# Substitutions in a nanobody designed against NADH dehydrogenase assembly factor 3

The starting design was a 125-residue nanobody (VHH) directed at NADH dehydrogenase [ubiquinone] 1 alpha subcomplex assembly factor 3 from Rhodobacterales. All structures and binding effects described here were inferred by computation, not observed.

Target sequence: MEINEVSFNGQPPVDSYGPGFFRVSNIIHKGALFLTLKGSIDWTGLDDLAAIIENKDDYDVVFIGMGKEISPLPKAISNRLEKAGVPFEVMNSPSACRTYNVLLSEERRVGLAVLPI

Starting nanobody: EVQLVESGGGLVEAGGSLRLSCVASGLTLEILIMAWFRQVPGQEREFVSHILRVGRFTYYADSVKGRFTISRDNAKNAMYLQMNELKPDDTAVYYCAAYVTDPDSPDLRSYYQFWGQGTQVTVSS

The predicted pose of the binder on its target:
């Protein structure tokens, strides 16, 4: 088992990313990516808040990656997530992936919802 | 470059309290995670607590949960560890650590990049 890429309870780290994709468990995921303790969950991006809300009990915080550059969540989206009690932090997608990997390696209950760069 | 300086360690009787501080300087990148670790000589470094940029997201090792409280003052670039109900087993060198954003780094396998020099906490029975 590789320490820097440890999978805990079947939850994988992000292996790499590039324009339009993320690599997880050596599989390329095109487009947006949503990871929880259930693994990769079908997610089209921020137009699908239901997936994030329905899985909120699987994490103590979900990191929301807004793409290549730091960008705020649209207010309507952040309001809906806050009203639903979703614990989230917003950052650019590279930072979200790195933060997710570090906390996952420390066995934290974390989710990752990232838009591609 | 980021530099971390701990303070607040010392000698305290069992059942007592101490408050550790960690001040970061040289910030050209945003600190996403600040953490406390501790180490007894001859043993592996042990996670104590961490706090995310949004200060409500905290986590504690089981051995300190309920006795220690981590907090963060982003205006002062400081992190604190309030240690109550101290036990002899809490005796260790306490280290501050930081994980910062690095938008130019491709490496997703990095860990806390910056560490302080440590502050000694000694709890007498």
């Amino acid at each position: 088992m590789e320490i820097n890429e440890v999978s805990f309870n079947g939850q994988p780290p992000v292996d790499s990313y590039g324009p339009g994709f993320f690599r997880v468990s050596n599989i390329i995921h095109k487009g947006a990516l949503f990871l929880t303790l259930k693994g990769s969950i079908d997610w089209t991006g921020l137009d699908d808040l239901a997936a994030i809300i329905e899985n909120k009990d699987d994490y103590d915080v979900v990191f929301i990656g807004m793409g290549k550059e730091i960008s705020p969540l649209p207010k309507a989206i952040s309001n809906r997530l806050e009203k639903a009690g979703v614990p989230f932090e917003v950052m650019n997608s590279p930072s979200a992936c790195r933060t997710y990997n570090v906390l996952l390696s420390e066995e934290r209950r974390v989710g990752l919802a990232v838009l591609p760069i | 470059e980021v530099q971390l300086v701990e303070s607040g360690g010392g000698l305290v009787e069992a059942g007592g309290s101490l408050r550790l501080s960690c001040v970061a300087s040289g910030l050209t990148l945003e600190i996403l995670i600040m953490a406390w670790f501790r180490q007894v000589p001859g043993q592996e470094r042990e996670f104590v607590s961490h706090i995310l940029r949004v200060g409500r997201f905290t986590y504690y090792a089981d051995s300190v949960k309920g006795r220690f409280t981590i907090s963060r003052d982003n205006a002062k670039n400081a992190m604190y560890l309030q240690m109550n109900e101290l036990k002899p087993d809490d005796t260790a060198v306490y280290y501050c650590a930081a994980y910062v954003t690095d938008p130019d780094s491709p490496d997703l396998r990095s860990y806390y990049q910056f560490w302080g020099q440590g502050t000694q906490v000694t709890v007498s029975s």

Residues are numbered sequentially along each chain, without an antibody numbering scheme. The nanobody sat across a target helix bearing Arg98, Val102, Leu103 and Glu106. CDR1 touched this helix, CDR2 covered the neighbouring strand residues Val61, Phe63 and Glu89, and CDR3 reached from the helix to Glu5 and the Val14–Tyr17 segment. Each variant was compared with its parent, the best design up to that point. All substitutions were in the binder.

## p.Ser105Trp and p.Tyr111Val

In CDR3, Ser105 made a backbone hydrogen bond to target Arg98, and Tyr111 rested on target Val102. With these substitutions, predicted binding appeared diminished. No reliable pose emerged, and neither change could be singled out. The starting design remained the parent.

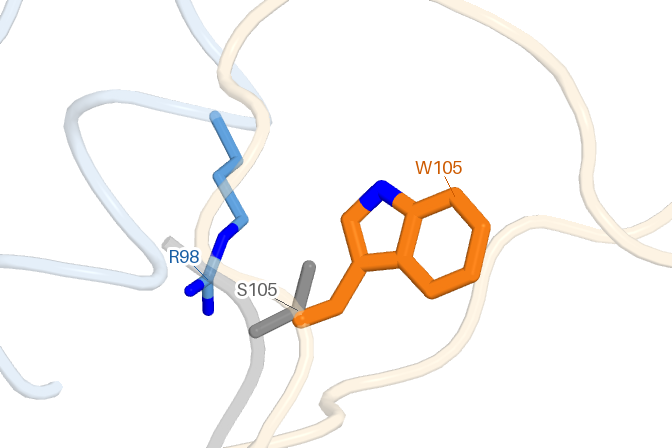
Binder p.Ser105Trp beside target Arg98, with the old side chain gray, the new one orange and target residues blue. These views use one predicted model apiece and draw its polar contacts as dashes; only those that persist from model to model count as bonds in the text.

## p.Arg56Ser

Arg56, in CDR2, only grazed target Phe88. The prediction for this variant was weaker binding than the parent's, and it was discarded. Its placement was uncertain, and so slight an original contact did not explain the loss.

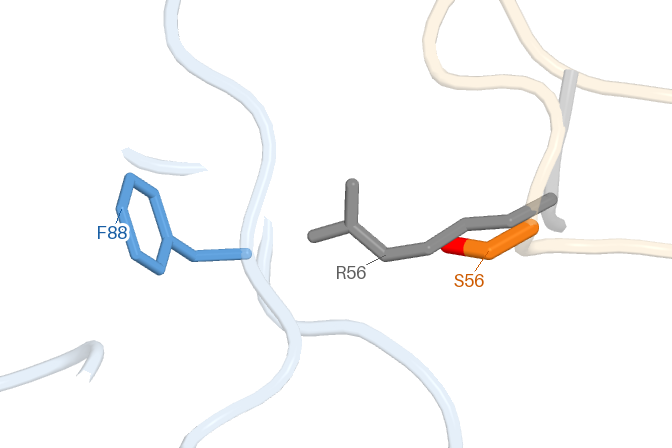
Binder p.Arg56Ser beside target Phe88.

## p.Pro106Asp, p.Ser110Asp and p.Tyr111Phe

In CDR3, Pro106 brushed target Arg98, Ser110 brushed target Val102, and Tyr111 packed against that same valine. The set was predicted to hurt binding and was dropped. No dependable pose was found. The added carboxylates may have been unwelcome near target Glu5 and Glu106, although neither was tested alone.

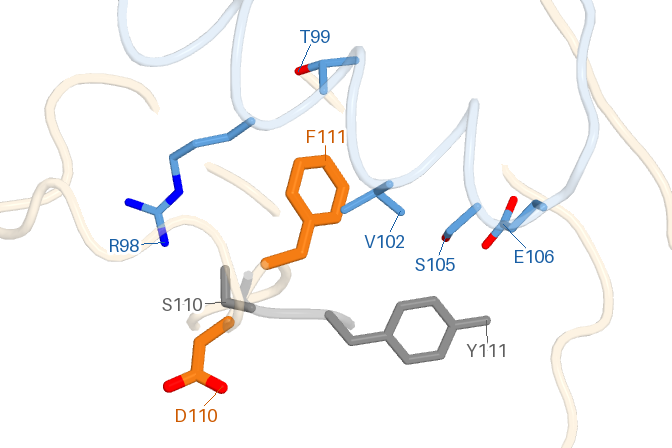
Binder p.Tyr111Phe and p.Ser110Asp with target Arg98, Thr99, Val102, Ser105 and Glu106.

## p.Asp102Tyr

Asp102, in CDR3, made a backbone hydrogen bond to target Arg98. The binder bearing tyrosine here was expected to bind less well than the parent, which was kept. The complex was poorly defined. A small acidic residue plausibly suited the neighbourhood of the arginine better than a bulky ring.

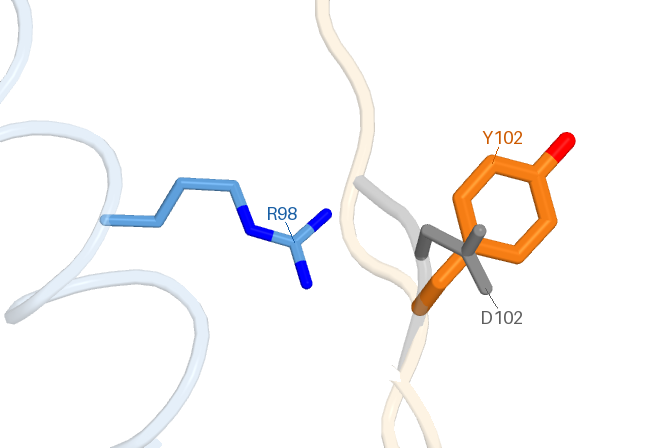
Binder p.Asp102Tyr beside target Arg98.

## p.Arg53Ser

Arg53, in CDR2, formed a salt bridge with target Glu89 and a hydrogen bond to the backbone of target Val90. In the presence of serine, predicted binding appeared enhanced, and this variant became the parent.

Ser53 made no lasting contact, and binder Val54 stopped packing on target Glu89. However, binder Arg56 gained a backbone hydrogen bond to that glutamate, and binder Leu52 reached target Thr99. Removing the long side chain may have let CDR2 settle against the strand, outweighing the salt bridge.

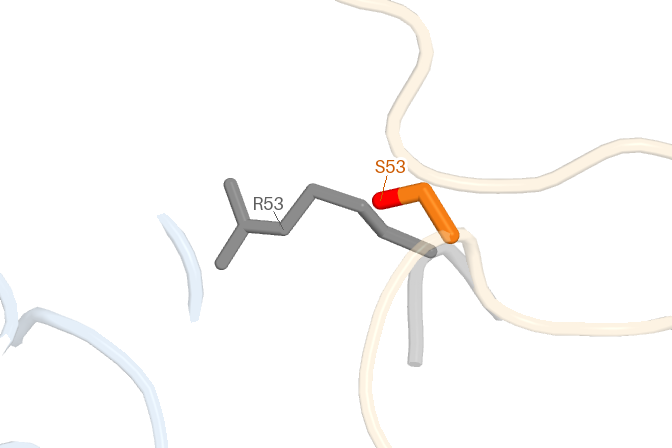
Binder p.Arg53Ser, with the old binder laid onto the new pose and no target residue close enough to be drawn.

## p.Ile33Leu, p.Gly55Ala and p.Ser110Asp

Ile33 (CDR1) lay against target Thr99 and Val102, while Gly55 (CDR2) and Ser110 (CDR3) skimmed target Glu89 and Val102, respectively. Computed binding was greatly weakened relative to the parent, and the variant was set aside. Without a trustworthy pose, the loss could not be apportioned among the three loops.

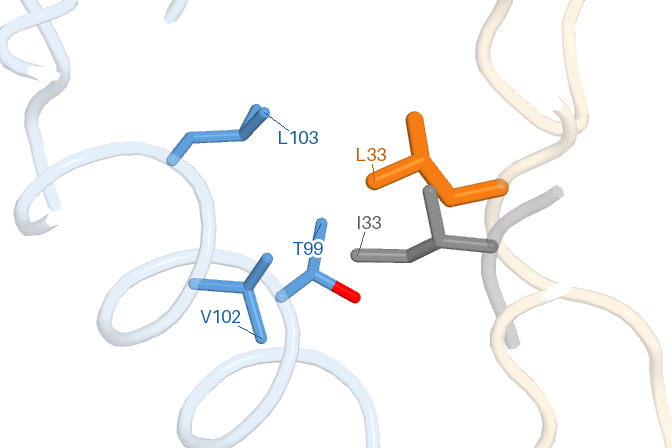
Binder p.Ile33Leu with target Thr99, Val102 and Leu103.

## p.Leu52Met and p.Leu108Tyr

Leu52 (CDR2) packed against target Phe63 and Thr99. Leu108 (CDR3) nestled among target Val14, Ser16, Tyr17 and Arg98, with a backbone hydrogen bond to target Asn101. The pair was predicted to hurt binding severely and was not kept. The model gave no settled arrangement. Either replacement might have fitted poorly where a compact, branched leucine had sat.

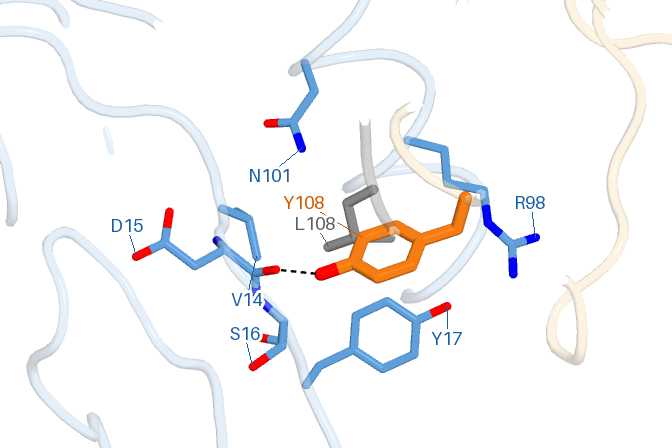
Binder p.Leu108Tyr with target Val14, Asp15, Ser16, Tyr17, Arg98 and Asn101.

## p.Pro106Arg and p.Tyr112Trp

In CDR3, Pro106 had no persistent contact, whereas Tyr112 packed on target Val102 and hydrogen-bonded to target Glu106. The binder bearing both substitutions was expected to bind far better than the parent and replaced it.

Arg106 lightly touched target Asp15–Tyr17, and Trp112 lay against target Met1. Binder Tyr99 left target Arg98 to pack on and hydrogen-bond to target Glu106, while binder Thr101 took up packing on Arg98. Binder His50 lost its bond to Glu106. The broad indole may have helped recruit the target's N-terminus, but the substitutions were not separated.

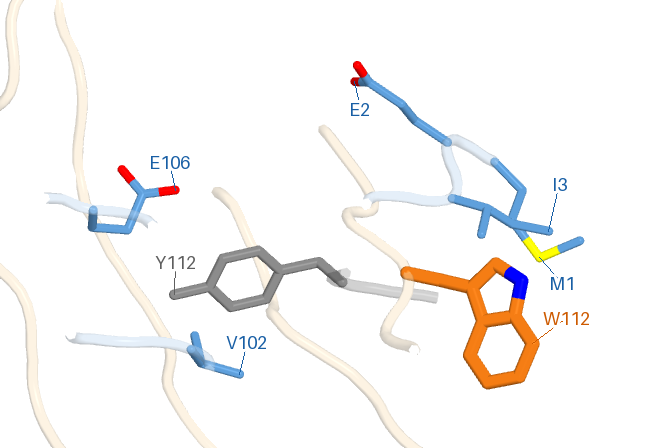
Binder p.Tyr112Trp with target Met1, Glu2, Ile3, Val102 and Glu106.

## p.Arg56His, p.Phe57Asp and p.Tyr99Asn

In CDR2, Arg56 and Phe57 made backbone hydrogen bonds to target Glu89, and Phe57 also covered target Val61. Tyr99 (CDR3) packed on target Val102 and Glu106, hydrogen-bonding to the latter. With these substitutions, predicted binding appeared sharply diminished, and the parent stood.

The pose shifted. Both backbone bonds survived and Asp57 formed a salt bridge with target Arg108, but position 57 lost Val61, position 99 lost Glu106, and binder Leu52 left target Phe63. The new charge pair probably could not repay the lost packing.

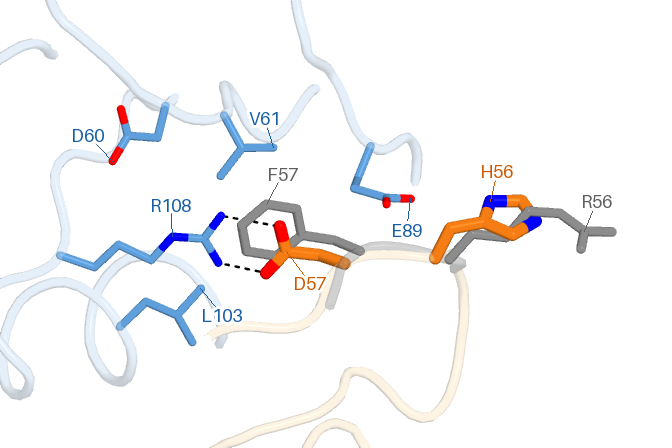
Binder p.Phe57Asp and p.Arg56His with target Asp60, Val61, Glu89, Leu103 and Arg108.

## p.Gly55Ala

Gly55, in CDR2, made only glancing contact with target Glu89. The prediction for alanine alone was much weaker binding, and the variant was rejected. Ala55 found no steady partner, binder Arg56 lost its backbone bond to target Glu89, and binder Trp112 left target Met1. Glycine permits backbone angles unfavourable to other residues, and the loop may have depended on them.

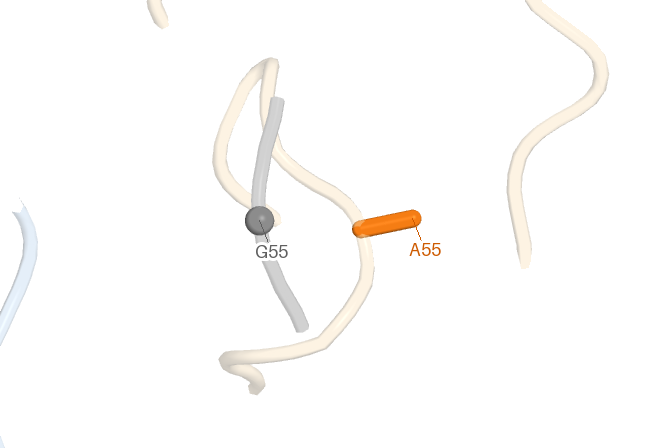
Binder p.Gly55Ala, with the old binder laid onto the new pose and no target residue close enough to be drawn.

## p.Gly55His and p.Tyr111Trp

Gly55 (CDR2) bordered target Glu89, while Tyr111 (CDR3) packed on target Asn4 and Val102 and hydrogen-bonded to target Ser105. These substitutions were predicted to hurt binding and were not adopted.

His55 bonded to the backbone of target Val90 and touched target Met91. Trp111 spread onto target Val6 and Asn101 but lacked the tyrosine's hydrogen bond. Binder Arg56 again lost its bond to target Glu89, suggesting that the added contacts did not offset a disturbed CDR2.

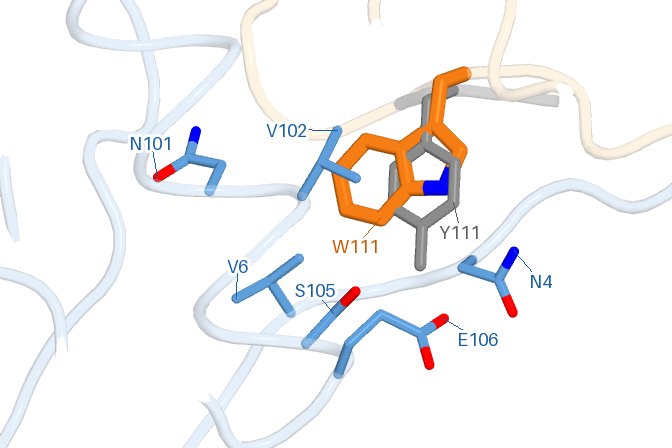
Binder p.Tyr111Trp with target Asn4, Val6, Asn101, Val102, Ser105 and Glu106.

## p.Thr101Trp, p.Tyr111Met and p.Tyr112Ser in the first set's numbering, now p.Trp112Ser

In CDR3, Thr101 touched target Arg98, Tyr111 engaged target Asn4, Val102 and Ser105, and Trp112 covered target Met1. The binder bearing these substitutions was expected to bind far less well than the parent and was discarded.

Trp101 added target Val102, and Met111 moved to target Met1 and Ile3, pairing backbones with the former. Ser112 held no contact, and binder Tyr99 stopped packing on target Glu106. Loss of the indole at 112 was a plausible but unisolated cause.

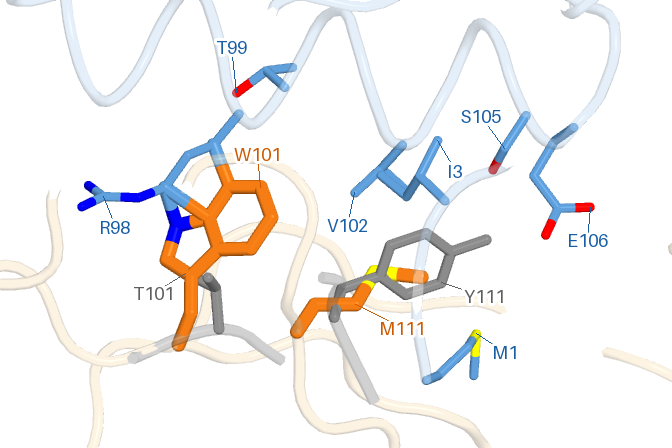
Binder p.Tyr111Met and p.Thr101Trp with target Met1, Ile3, Arg98, Thr99, Val102, Ser105 and Glu106.

## p.Leu32Ile

Leu32, in CDR1, leaned on target Arg98. In the presence of isoleucine, predicted binding appeared essentially unaffected, so leucine was retained. Ile32 packed on target Thr99 and Val102 instead, apparently exchanging one patch of the helix for a comparable one.

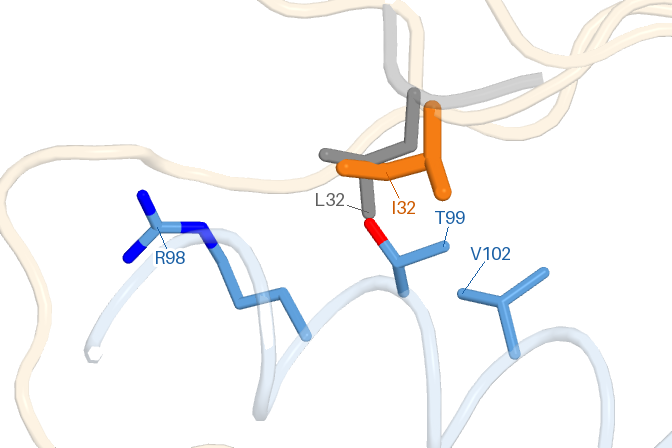
Binder p.Leu32Ile with target Arg98, Thr99 and Val102.

## p.Leu52Met

Leu52, in CDR2, sat against target Phe63. Computed binding with methionine alone was greatly weakened, and the parent was kept. As in the earlier variant containing Met52, no reliable pose resulted. Hydrophobicity alone seemed insufficient, and leucine's shorter, branched shape probably mattered.

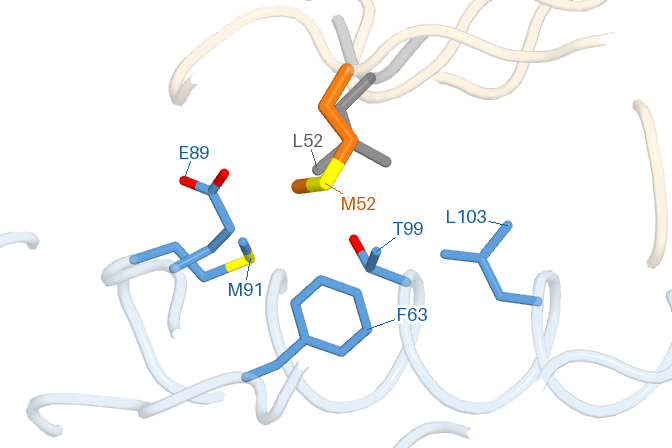
Binder p.Leu52Met with target Phe63, Glu89, Met91, Thr99 and Leu103.

## p.Gly55Gln and p.Ser105Asn

Gly55 (CDR2) grazed target Glu89, and Ser105 (CDR3) made a backbone hydrogen bond to target Arg98. The pair was predicted to hurt binding substantially and was dropped. Gln55 packed on Glu89 and Asn105 kept the backbone bond, so the contacts offered no explanation. The result was nevertheless consistent with the other replacements of Gly55.

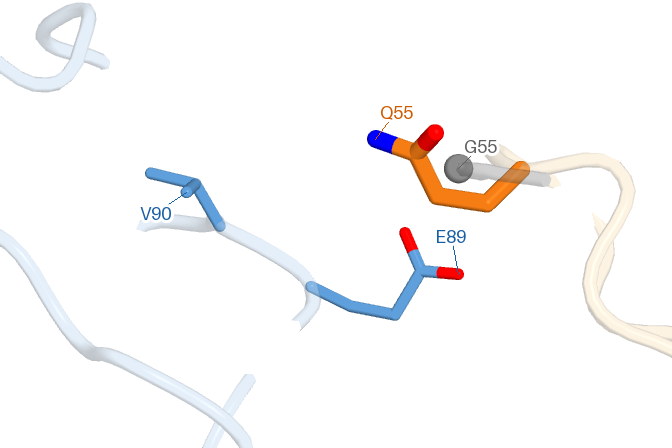
Binder p.Gly55Gln with target Glu89 and Val90.

## p.Phe57Tyr, p.Leu108Val and p.Gln113Arg

Phe57 (CDR2) covered target Val61 and Glu89. In CDR3, Leu108 lay among target Val14, Ser16, Tyr17, Cys97 and Arg98, and Gln113 just reached target Glu106. The binder bearing these substitutions was expected to bind better than the parent and succeeded it.

Tyr57 added packing on target Leu103. Val108 gave up Ser16 but kept the backbone bonds to target Asp15 and Asn101. Arg113 formed salt bridges with target Glu2 and Glu106 and paired backbones with Glu2, while binder Arg106 paired backbones with target Tyr17. A positive charge between glutamates offered an attractive explanation, although credit belonged to the set.

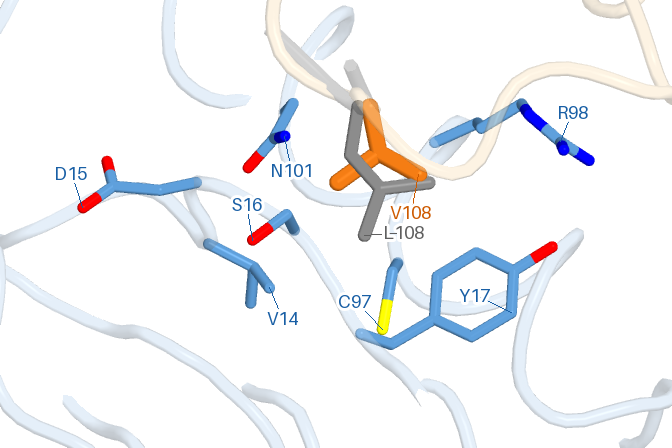
Binder p.Leu108Val with target Val14, Asp15, Ser16, Tyr17, Cys97, Arg98 and Asn101.

## p.Glu30Ala, p.Ile33Leu and p.Asp107Ile

In CDR1, Glu30 skimmed target Ser95 and Arg98, and Ile33 packed on target Val102 and Leu103. Asp107 (CDR3) brushed target Asp15 and Ser16. With these substitutions, predicted binding appeared about the same, and they were not carried forward.

Ala30 lost contact, while Leu33 and Ile107 kept their predecessors' partners. Gains elsewhere, such as binder Arg106 reaching target Pro19, may have balanced losses such as the bond from binder Ser110 to target Glu5.

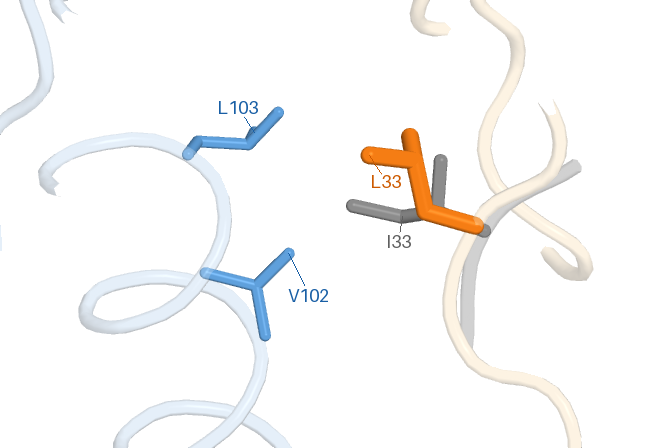
Binder p.Ile33Leu with target Val102 and Leu103.

## p.Tyr111Ile

Tyr111, in CDR3, packed on target Asn4, Val6 and Val102, paired backbones with Asn4 and hydrogen-bonded to target Ser105. Computed binding with isoleucine was roughly unchanged, and tyrosine was retained.

Ile111 packed on target Val6, Asn101 and Val102 and took over the backbone pairing with Val6 from binder Arg109. In this parent, nonpolar packing and a rearranged pairing seemingly sufficed without the ring or hydroxyl.

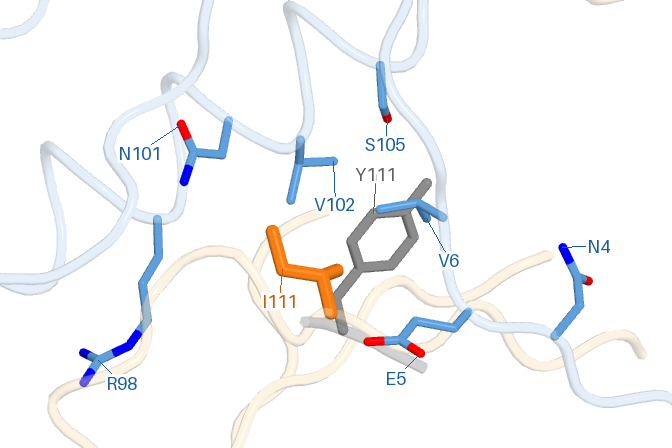
Binder p.Tyr111Ile with target Asn4, Glu5, Val6, Arg98, Asn101, Val102 and Ser105.

## The resulting design and the target's preferences

The best design carried p.Arg53Ser, p.Phe57Tyr, p.Pro106Arg, p.Leu108Val, p.Tyr112Trp and p.Gln113Arg. Its interface was confidently modelled, and its predicted binding far exceeded that of the starting design.

Final nanobody: EVQLVESGGGLVEAGGSLRLSCVASGLTLEILIMAWFRQVPGQEREFVSHILSVGRYTYYADSVKGRFTISRDNAKNAMYLQMNELKPDDTAVYYCAAYVTDPDSRDVRSYWRFWGQGTQVTVSS

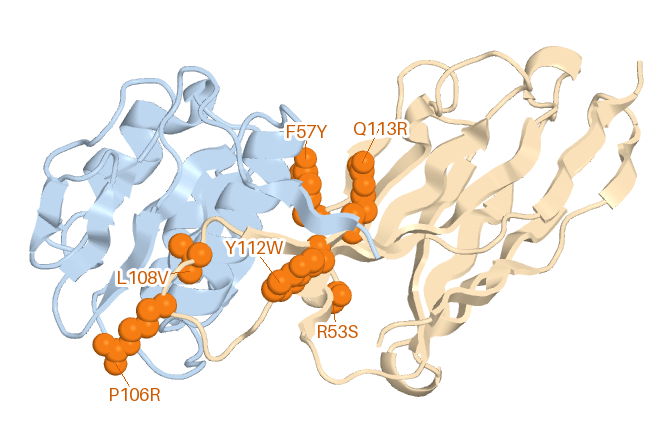
The final complex, with the target pale blue, the binder pale orange and side chains differing from the start as orange spheres.

The predictions favoured a binder that covered the target helix and followed the strands on either side. On the helix, target Val102 and Leu103 suited an aliphatic residue at binder position 33, and Glu106 was met by binder Tyr99. Target Arg98 was held by packing and by hydrogen bonds from the CDR3 backbone.

In CDR2, the predictions favoured leucine at 52 against target Phe63, serine over arginine at 53, glycine at 55, arginine over serine at 56, and an aromatic ring at 57 over target Val61. Backbone bonds to target Glu89 appeared more useful than the original salt bridge.

In CDR3, the favoured design placed a branched aliphatic residue at 108 beside target Val14 and Tyr17, tyrosine or isoleucine at 111, and tryptophan at 112 over target Met1–Ile3. Arginines occupied 106, 109 and 113, the latter two pairing with target Asp15 and with Glu2 and Glu106, respectively. Backbone pairing ran along the target's N-terminal segment.

The clearest changes to avoid, on these predictions, were methionine at 52, replacement of Gly55 and, in the starting design, tyrosine at 102. Variants that added aspartate at 57, 106 or 110, or removed the large ring at 99 or 112, also fared worse, although always alongside other substitutions.